# Binder design against a DSBA-like thioredoxin domain-containing protein

The target is a DSBA-like thioredoxin domain-containing protein from Fusarium oxysporum, or possibly one domain of it.

Target sequence: MANCNIQLTIDIGCPWCYLGWNRLRRAVALYRDQASDATADTVTIVYRYISINPTLPKVPVSQREHLLKKMLPETIDTVHSAMKSMGQKEGIKYNFNSKIGNTRDIHRLMYLARSKSPEVEERLLSIVFKSHFEEEGDITCHDTLHGS

Starting minibinder sequence: SLPSLFLRVLSLQLMMLFPRRGRRRARSTSPNTEVVVFRFGDGDVVVVTVTRSGNRTRIEITFRSAGGDDDDDDDLLPSPFSITIERTDRPPP

This is the structural model for those sequences.
Amino acid sequence: MANCNIQLTIDIGCPWCYLGWNRLRRAVALYRDQASDATADTVTIVYRYISINPTLPKVPVSQREHLLKKMLPETIDTVHSAMKSMGQKEGIKYNFNSKIGNTRDIHRLMYLARSKSPEVEERLLSIVFKSHFEEEGDITCHDTLHGS
Amino acid sequence: SLPSLFLRVLSLQLMMLFPRRGRRRARSTSPNTEVVVFRFGDGDVVVVTVTRSGNRTRIEITFRSAGGDDDDDDDLLPSPFSITIERTDRPPP
Repeated sequence: MANCNIQLTIDIGCPWCYLGWNRLRRAVALYRDQASDATADTVTIVYRYISINPTLPKVPVSQREHLLKKMLPETIDTVHSAMKSMGQKEGIKYNFNSKIGNTRDIHRLMYLARSKSPEVEERLLSIVFKSHFEEEGDITCHDTLHGS
Repeated sequence: SLPSLFLRVLSLQLMMLFPRRGRRRARSTSPNTEVVVFRFGDGDVVVVTVTRSGNRTRIEITFRSAGGDDDDDDDLLPSPFSITIERTDRPPP
């Protein structure tokens, strides 16, 4: 028996974070299904939210316009197609038409959810990721999240 | 005895995030530390570091992006996604 502490560092605006989060959760679930006795590890997940691009404006901007500043159009399309394929294996239907913006406020909301319980935090994270990456939700707007 | 089943299952699931196209980088010569670097065609990089020290095993998985070819090819920007797993075989009393 052992303690297994997992710290997951994520930016909610990062599509790789959504994919990786789902794979981590599946790995933990598979472990728990296989662990059958009192010697099972205690697994704890703690989230750390960072904004990798803290200079993004609070008013959301076009994701494609932003990416075109750094990438050729065909590279964007290739990466998005690859992510859609990998996401499908996790049940994620990626839609990259959402706008992007500063993630400070949504990350602050995540810390408020943590103050209620770890279960509330995890449920909110799932809702926010799905809204942003699958449903074109605006992660810079608290009103998008209140209907949950 | 074998390392925890959890660490083996987790490693397999996380490696499925990264297609075969990753390029392996030179490892540390220390028997306690192994570093594996996967580079992708977009300039994205995944670094996996496994460190063993006494009764602890630490796995760090970080994602990094190249800083874009038009400004500075040598800069690796920190990725927002990282996982740190620390397993201690027995808690201290």

All structures and binding outcomes here are predicted by computer, and none is measured in an experiment.

## Q13K, L14M and S82A

What happens with two swaps in the binder's first helix and one in its fifth strand? The variant ranks lower than the starting design, which stays in place. The binder's Q13 and S82 originally hydrogen-bond to the target's R26 and T9, while its L14 has no consistent partner. Lysine may be repelled by the arginine, and alanine lacks serine's hydroxyl, but the variant's placement is too uncertain to confirm either idea.

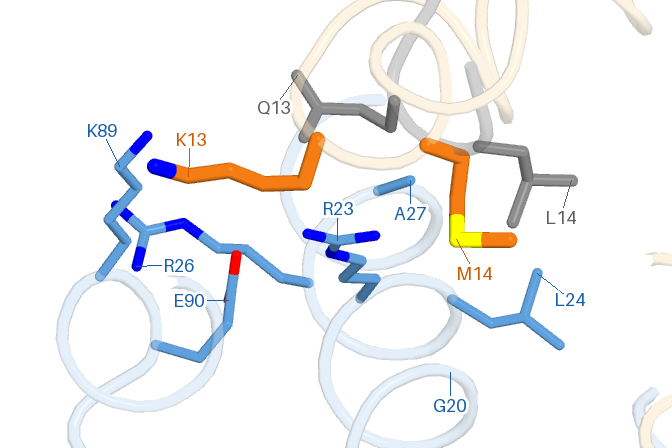
Q13K and L14M near the target's R23, L24, R26 and A27, with old side chains gray, new ones orange and target residues blue. In every panel, a dashed line is a polar contact in that particular model; a bond that most other predictions lack is treated as absent in the text.

## F6Y and D42L

How do a helix tyrosine and a loop leucine fare? The calculation finds little difference, and neither swap is kept. Like phenylalanine, the binder's Y6 lies against the target's C4, Y31 and V43, suggesting room for a hydroxyl. The binder's L42 reaches the target's T78, a new contact with no evident payoff.

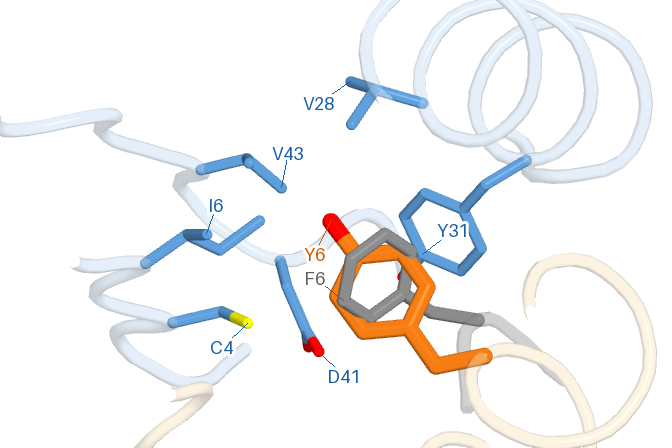
F6Y beside the target's C4, Y31 and V43.

## L10M, L76F and E86D

What comes of changing the helix, a loop and the fifth strand together? This variant comes out far ahead in the prediction and becomes the best design so far. Leucine at binder position 10 touches the target's A27, and the longer, flexible methionine also reaches V28. The binder's L5 and V9 gain contact with the target's Y31, though its M16 loses a hydrogen bond to R23.

The binder's position 76 stays unengaged, and position 86 keeps its backbone pairing with the target's N5. A snugger helix may explain the gain, but no swap is tested alone.

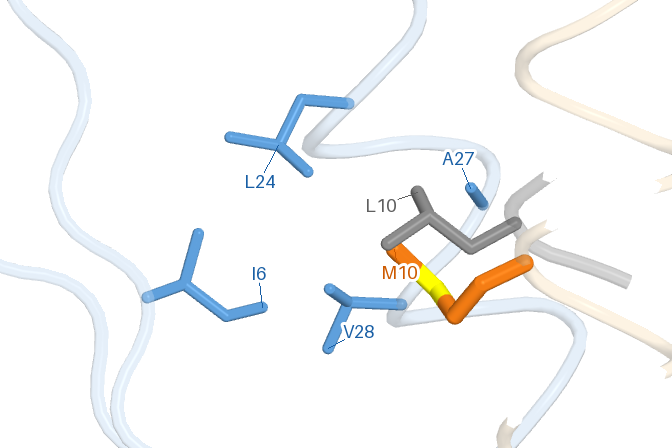
L10M beside the target's A27 and V28.

## L17Y and I83V

What about a larger helix residue and a smaller strand residue? The pair is strongly disfavored by the calculation and is dropped. The binder's L17 rests on the target's L19, G20 and R23, whereas tyrosine meets W16 and L19 in a shifted pose. One carbon shorter than isoleucine, the binder's V83 only grazes the target's L8. Either change could loosen the fit.

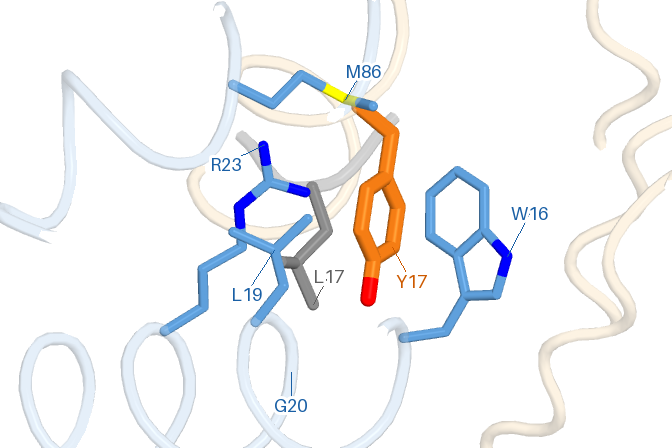
L17Y near the target's W16, L19, G20 and R23.

## P78Y, F81N and R90W

How does the design respond to swaps in and around its fifth strand? It ranks far below the best design so far, with no reliable binding position. The binder's F81 had covered the target's L8, I10, C17 and G20, a largely nonpolar patch that probably suits asparagine poorly. The other swaps replace residues touching the target's C14, M1 and T42, so the cause remains open.

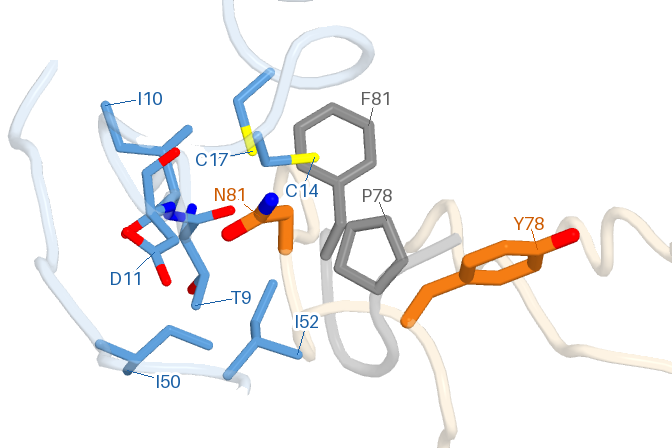
F81N and P78Y, laid onto the earlier design's pose, near the target's I10, C14 and C17.

## L14T, L17Y and G68V

What follows from replacing two helix leucines and a loop glycine? The variant falls far behind in the prediction, and its pose is unresolved. By now the binder's L14 touches the target's L24, and the smaller, more polar threonine may cover it less well. The binder also gives up L17 again, while its G68 has no regular contact to lose.

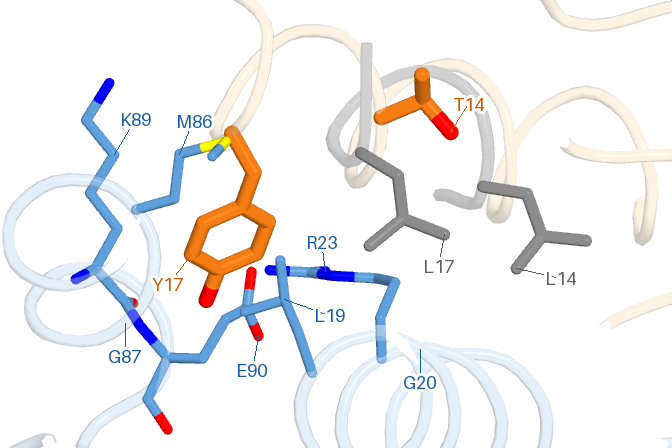
L17Y and L14T, laid onto the earlier design's pose, near the target's L19, G20 and R23.

## L2M, S65A and P80R

How do two loop swaps combine with an arginine in the fifth strand? They are favored by the calculation, and all three enter the best design so far. Unlike the serine it replaces, the binder's A65 settles against the target's W16, and the binder's F81 now touches W16 instead of L8. Covering that large ring may help, although the credit cannot be divided. The binder's M2 stays unengaged, and its R80 trades proline's contact with the target's I50 for faint ones nearby.

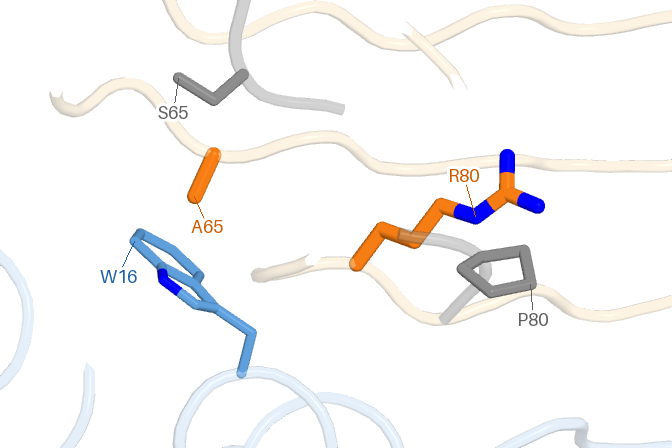
P80R and S65A with the target's W16, the old binder laid onto the new pose.

## Q13Y and S82Q

What do larger polar side chains do in the helix and strand? They rank much lower and are discarded. The binder's Q13 hydrogen-bonds to the target's R23 and touches A27 and L30, whereas tyrosine bonds to the backbone of G20. The helix gains contacts around the target's R23 but loses others with A27, L30 and V43, suggesting that the ring unseats it. The binder's position 82 keeps its backbone pairing with the target's T9.

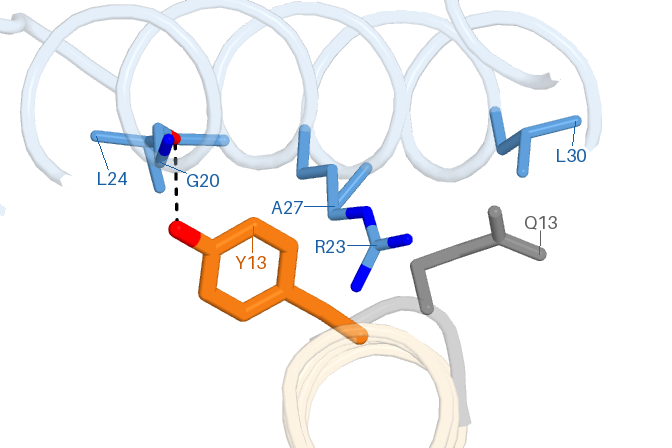
Q13Y among the target's G20, R23, L24, A27 and L30.

## L17G, F63Y and T88Y

What about a glycine in the helix and tyrosines in two strands? The calculation heavily disfavors them and cannot place the binder with confidence. Glycine removes the side chain that met the target's L19, G20 and R23, and it tends to destabilize helices. The tyrosines may matter too, since the binder's F63 had touched the target's W16 and its T88 had paired with N3.

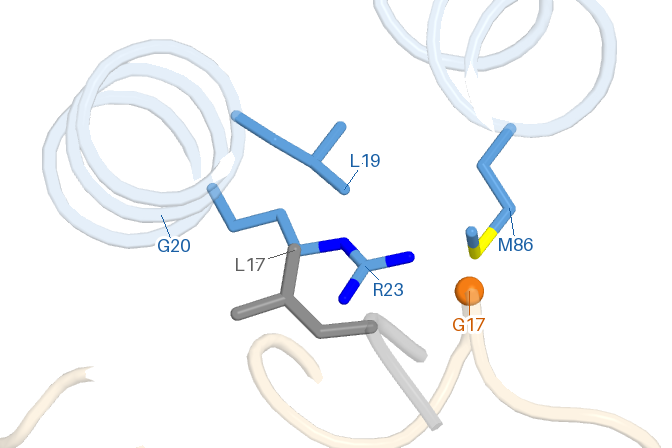
L17G near the target's L19, G20 and R23.

## L5Q, F63W and A65F

How does a helix glutamine fare alongside two larger aromatic residues? The variant comes out behind in the prediction. The binder's L5 sits firmly against the target's Y31, Q34 and A35, which polar glutamine only brushes. Both new rings still touch the target's W16, so the looser helix end is the more visible explanation, though an unproven one.

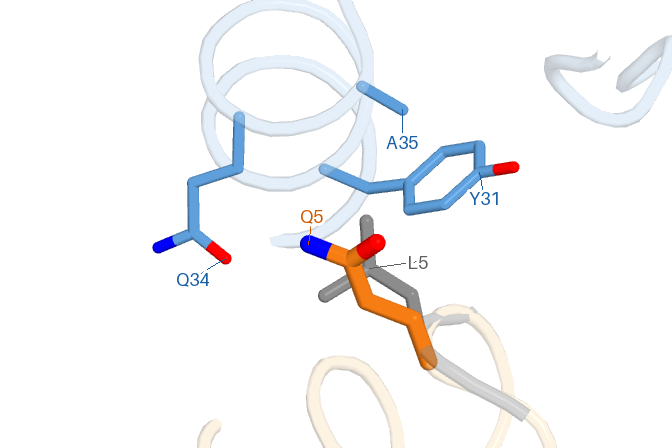
L5Q beside the target's Y31, Q34 and A35.

## F81I and D89Y

What is the effect of a swap near each end of the fifth strand? The pair ranks below the best design so far. The binder's F81 spans the target's W16, C17 and G20, while isoleucine reaches C17 and I52. Binder position 89 is marginal before and after, which hints that the broad, flat ring at 81 is what is missed.

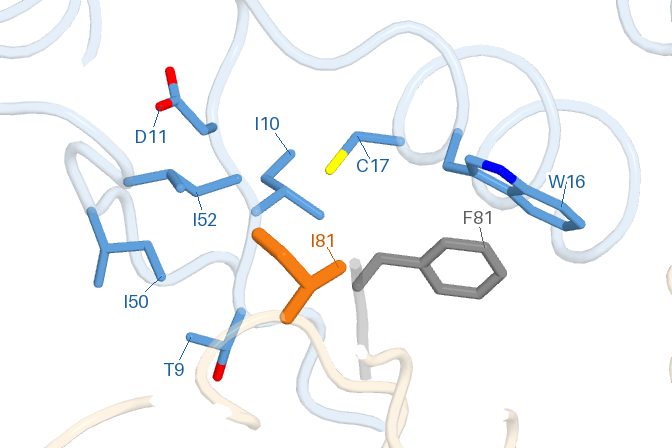
F81I near the target's W16, C17 and I52.

## V9P, G67D and G68V

What happens with a proline in the helix and two loop glycines replaced? This variant lands far behind in the prediction, without a dependable pose. The binder's V9 had nestled against the target's L30 and Y31, and proline, lacking a backbone NH, may distort the helix there. Neither glycine is a regular contact, but replacing them could strain the loop.

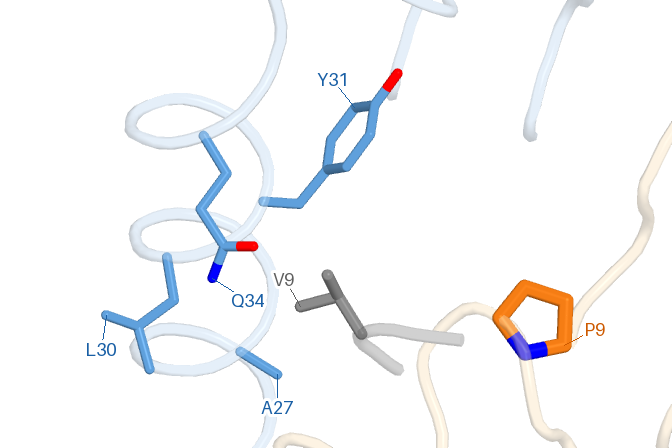
V9P, laid onto the earlier design's pose, near the target's L30 and Y31.

## V9Y, P78E and S79L

And with tyrosine at that helix position, plus two loop swaps? The ranking is much lower. The binder's Y9 keeps contact with the target's Y31 and hydrogen-bonds to Q34, but loses L30. The binder's L5 also lets go of the target's Q34 and A35, so the ring may crowd the helix. Both loop positions remain peripheral.

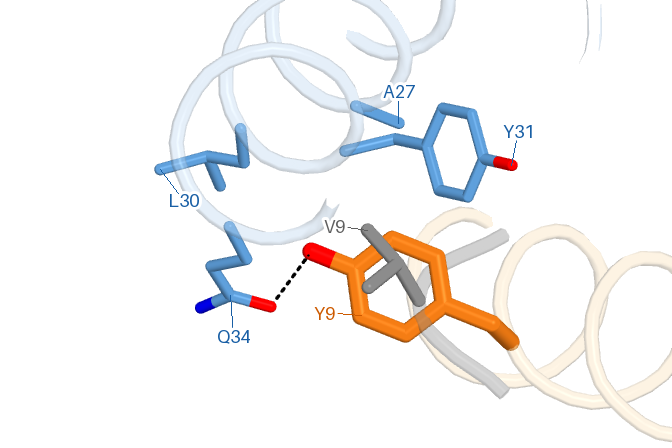
V9Y beside the target's L30, Y31 and Q34.

## Q13K and L17K

What do lysines on neighboring helix turns do? They are strongly disfavored by the calculation, which finds no trustworthy arrangement. Both replaced residues had contacted the target's R23. Positive charges beside that arginine may be repelled, and leucine's nonpolar fit is lost as well.

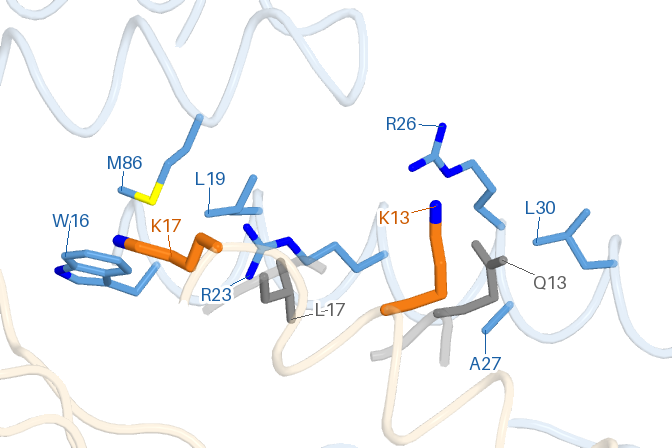
Q13K and L17K near the target's L19, R23 and R26.

## G41D and S79G

How does the design fare when one loop loses a glycine and another gains one? It comes out ahead in the prediction, and both swaps join the best design so far. Binder position 41 stays unengaged, and position 79 still only skims the target's C14, W16 and I52, so their contacts do not explain the gain. Added flexibility might help the binder's L77 make its new contact with the target's V79.

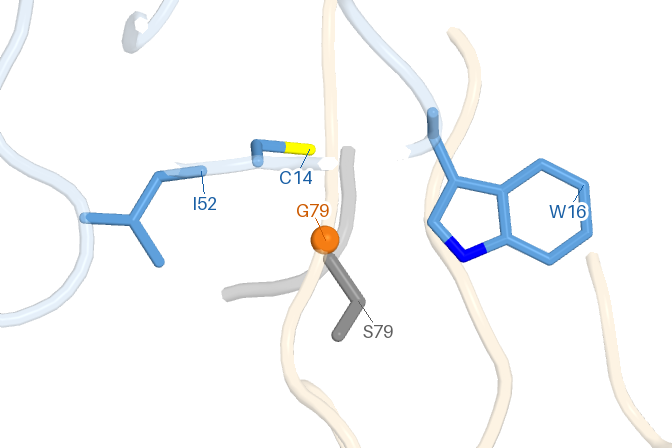
S79G near the target's C14, W16 and I52.

## L14T and S82V

What comes of two side chains that branch next to the backbone? The variant ranks lower and is set aside. The binder's position 14 loses the target's L24. Valine at 82 keeps the backbone pairing with the target's T9 but cannot form serine's side-chain hydrogen bond. The pose moves, and either loss could contribute.

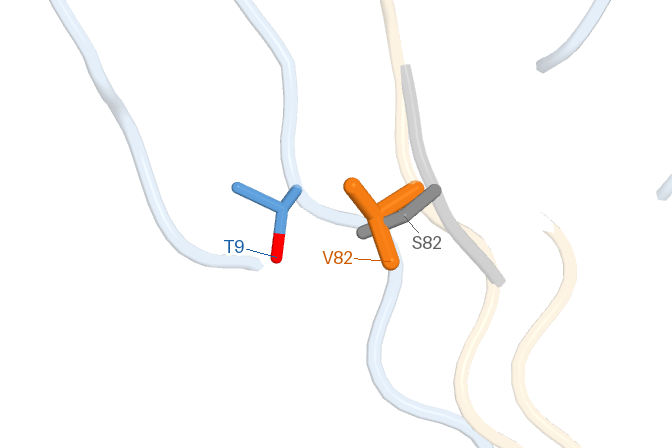
S82V beside the target's T9.

## L17Y and T84I

How does the helix tyrosine fare with an isoleucine in the strand? The pair finishes far behind in the prediction. The binder's I84 retains threonine's backbone pairing with the target's Q7 and adds side-chain contact, but its Y17 disengages as the binder shifts. Every variant with L17Y ranks much lower, making that swap the likelier cause, although it is never tested alone.

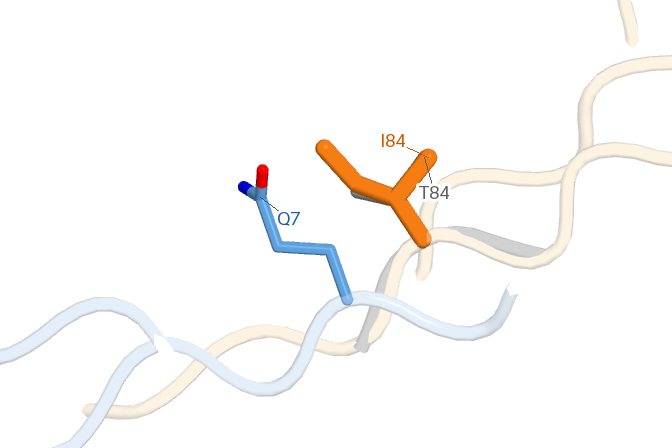
T84I beside the target's Q7.

## The final design

The best design overall carries L2M, L10M, G41D, S65A, L76F, S79G, P80R and E86D. It ranks far higher than the start, with a confidently predicted interface.

Final sequence: SMPSLFLRVMSLQLMMLFPRRGRRRARSTSPNTEVVVFRFDDGDVVVVTVTRSGNRTRIEITFRAAGGDDDDDDDFLPGRFSITIDRTDRPPP

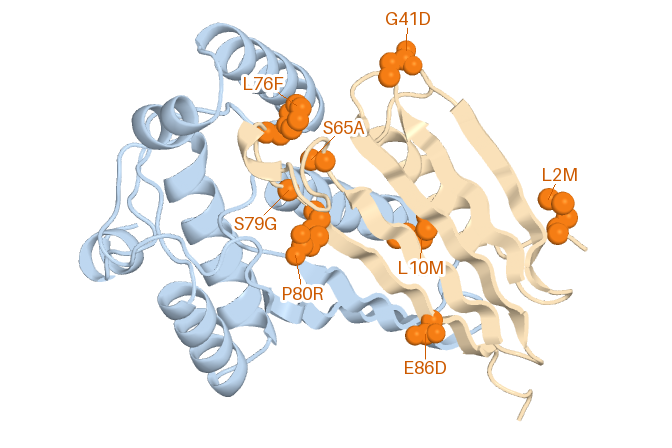
The final complex, with the target pale blue, the binder pale orange and side chains that differ from the start as orange spheres.

## What this target wants from a binder

The predictions favor a mostly nonpolar helix face against the target's helix from L19 to Q34. On the binder, that means leucine at 5, 14 and 17, an aromatic ring at 6, compact valine at 9 and methionine at 10. Glutamine at 13 supplies an uncharged hydrogen-bonding partner for the target's R23.

They also favor a strand whose positions 82, 84, 86 and 88 pair with the backbone of the target's T9, Q7, N5 and N3. The binder's S82 adds a side-chain hydrogen bond, its I83 and I85 meet the target's L8 and I6, and its R87 forms a salt bridge with the target's D41. The binder's F63, A65 and F81 cover the target's W16.

The predictions argue against lysine or tyrosine at binder positions 13 and 17, glycine at 17, proline or tyrosine at 9, and losing L5, F81 or S82. Because every variant combines swaps, each of these preferences is an inference.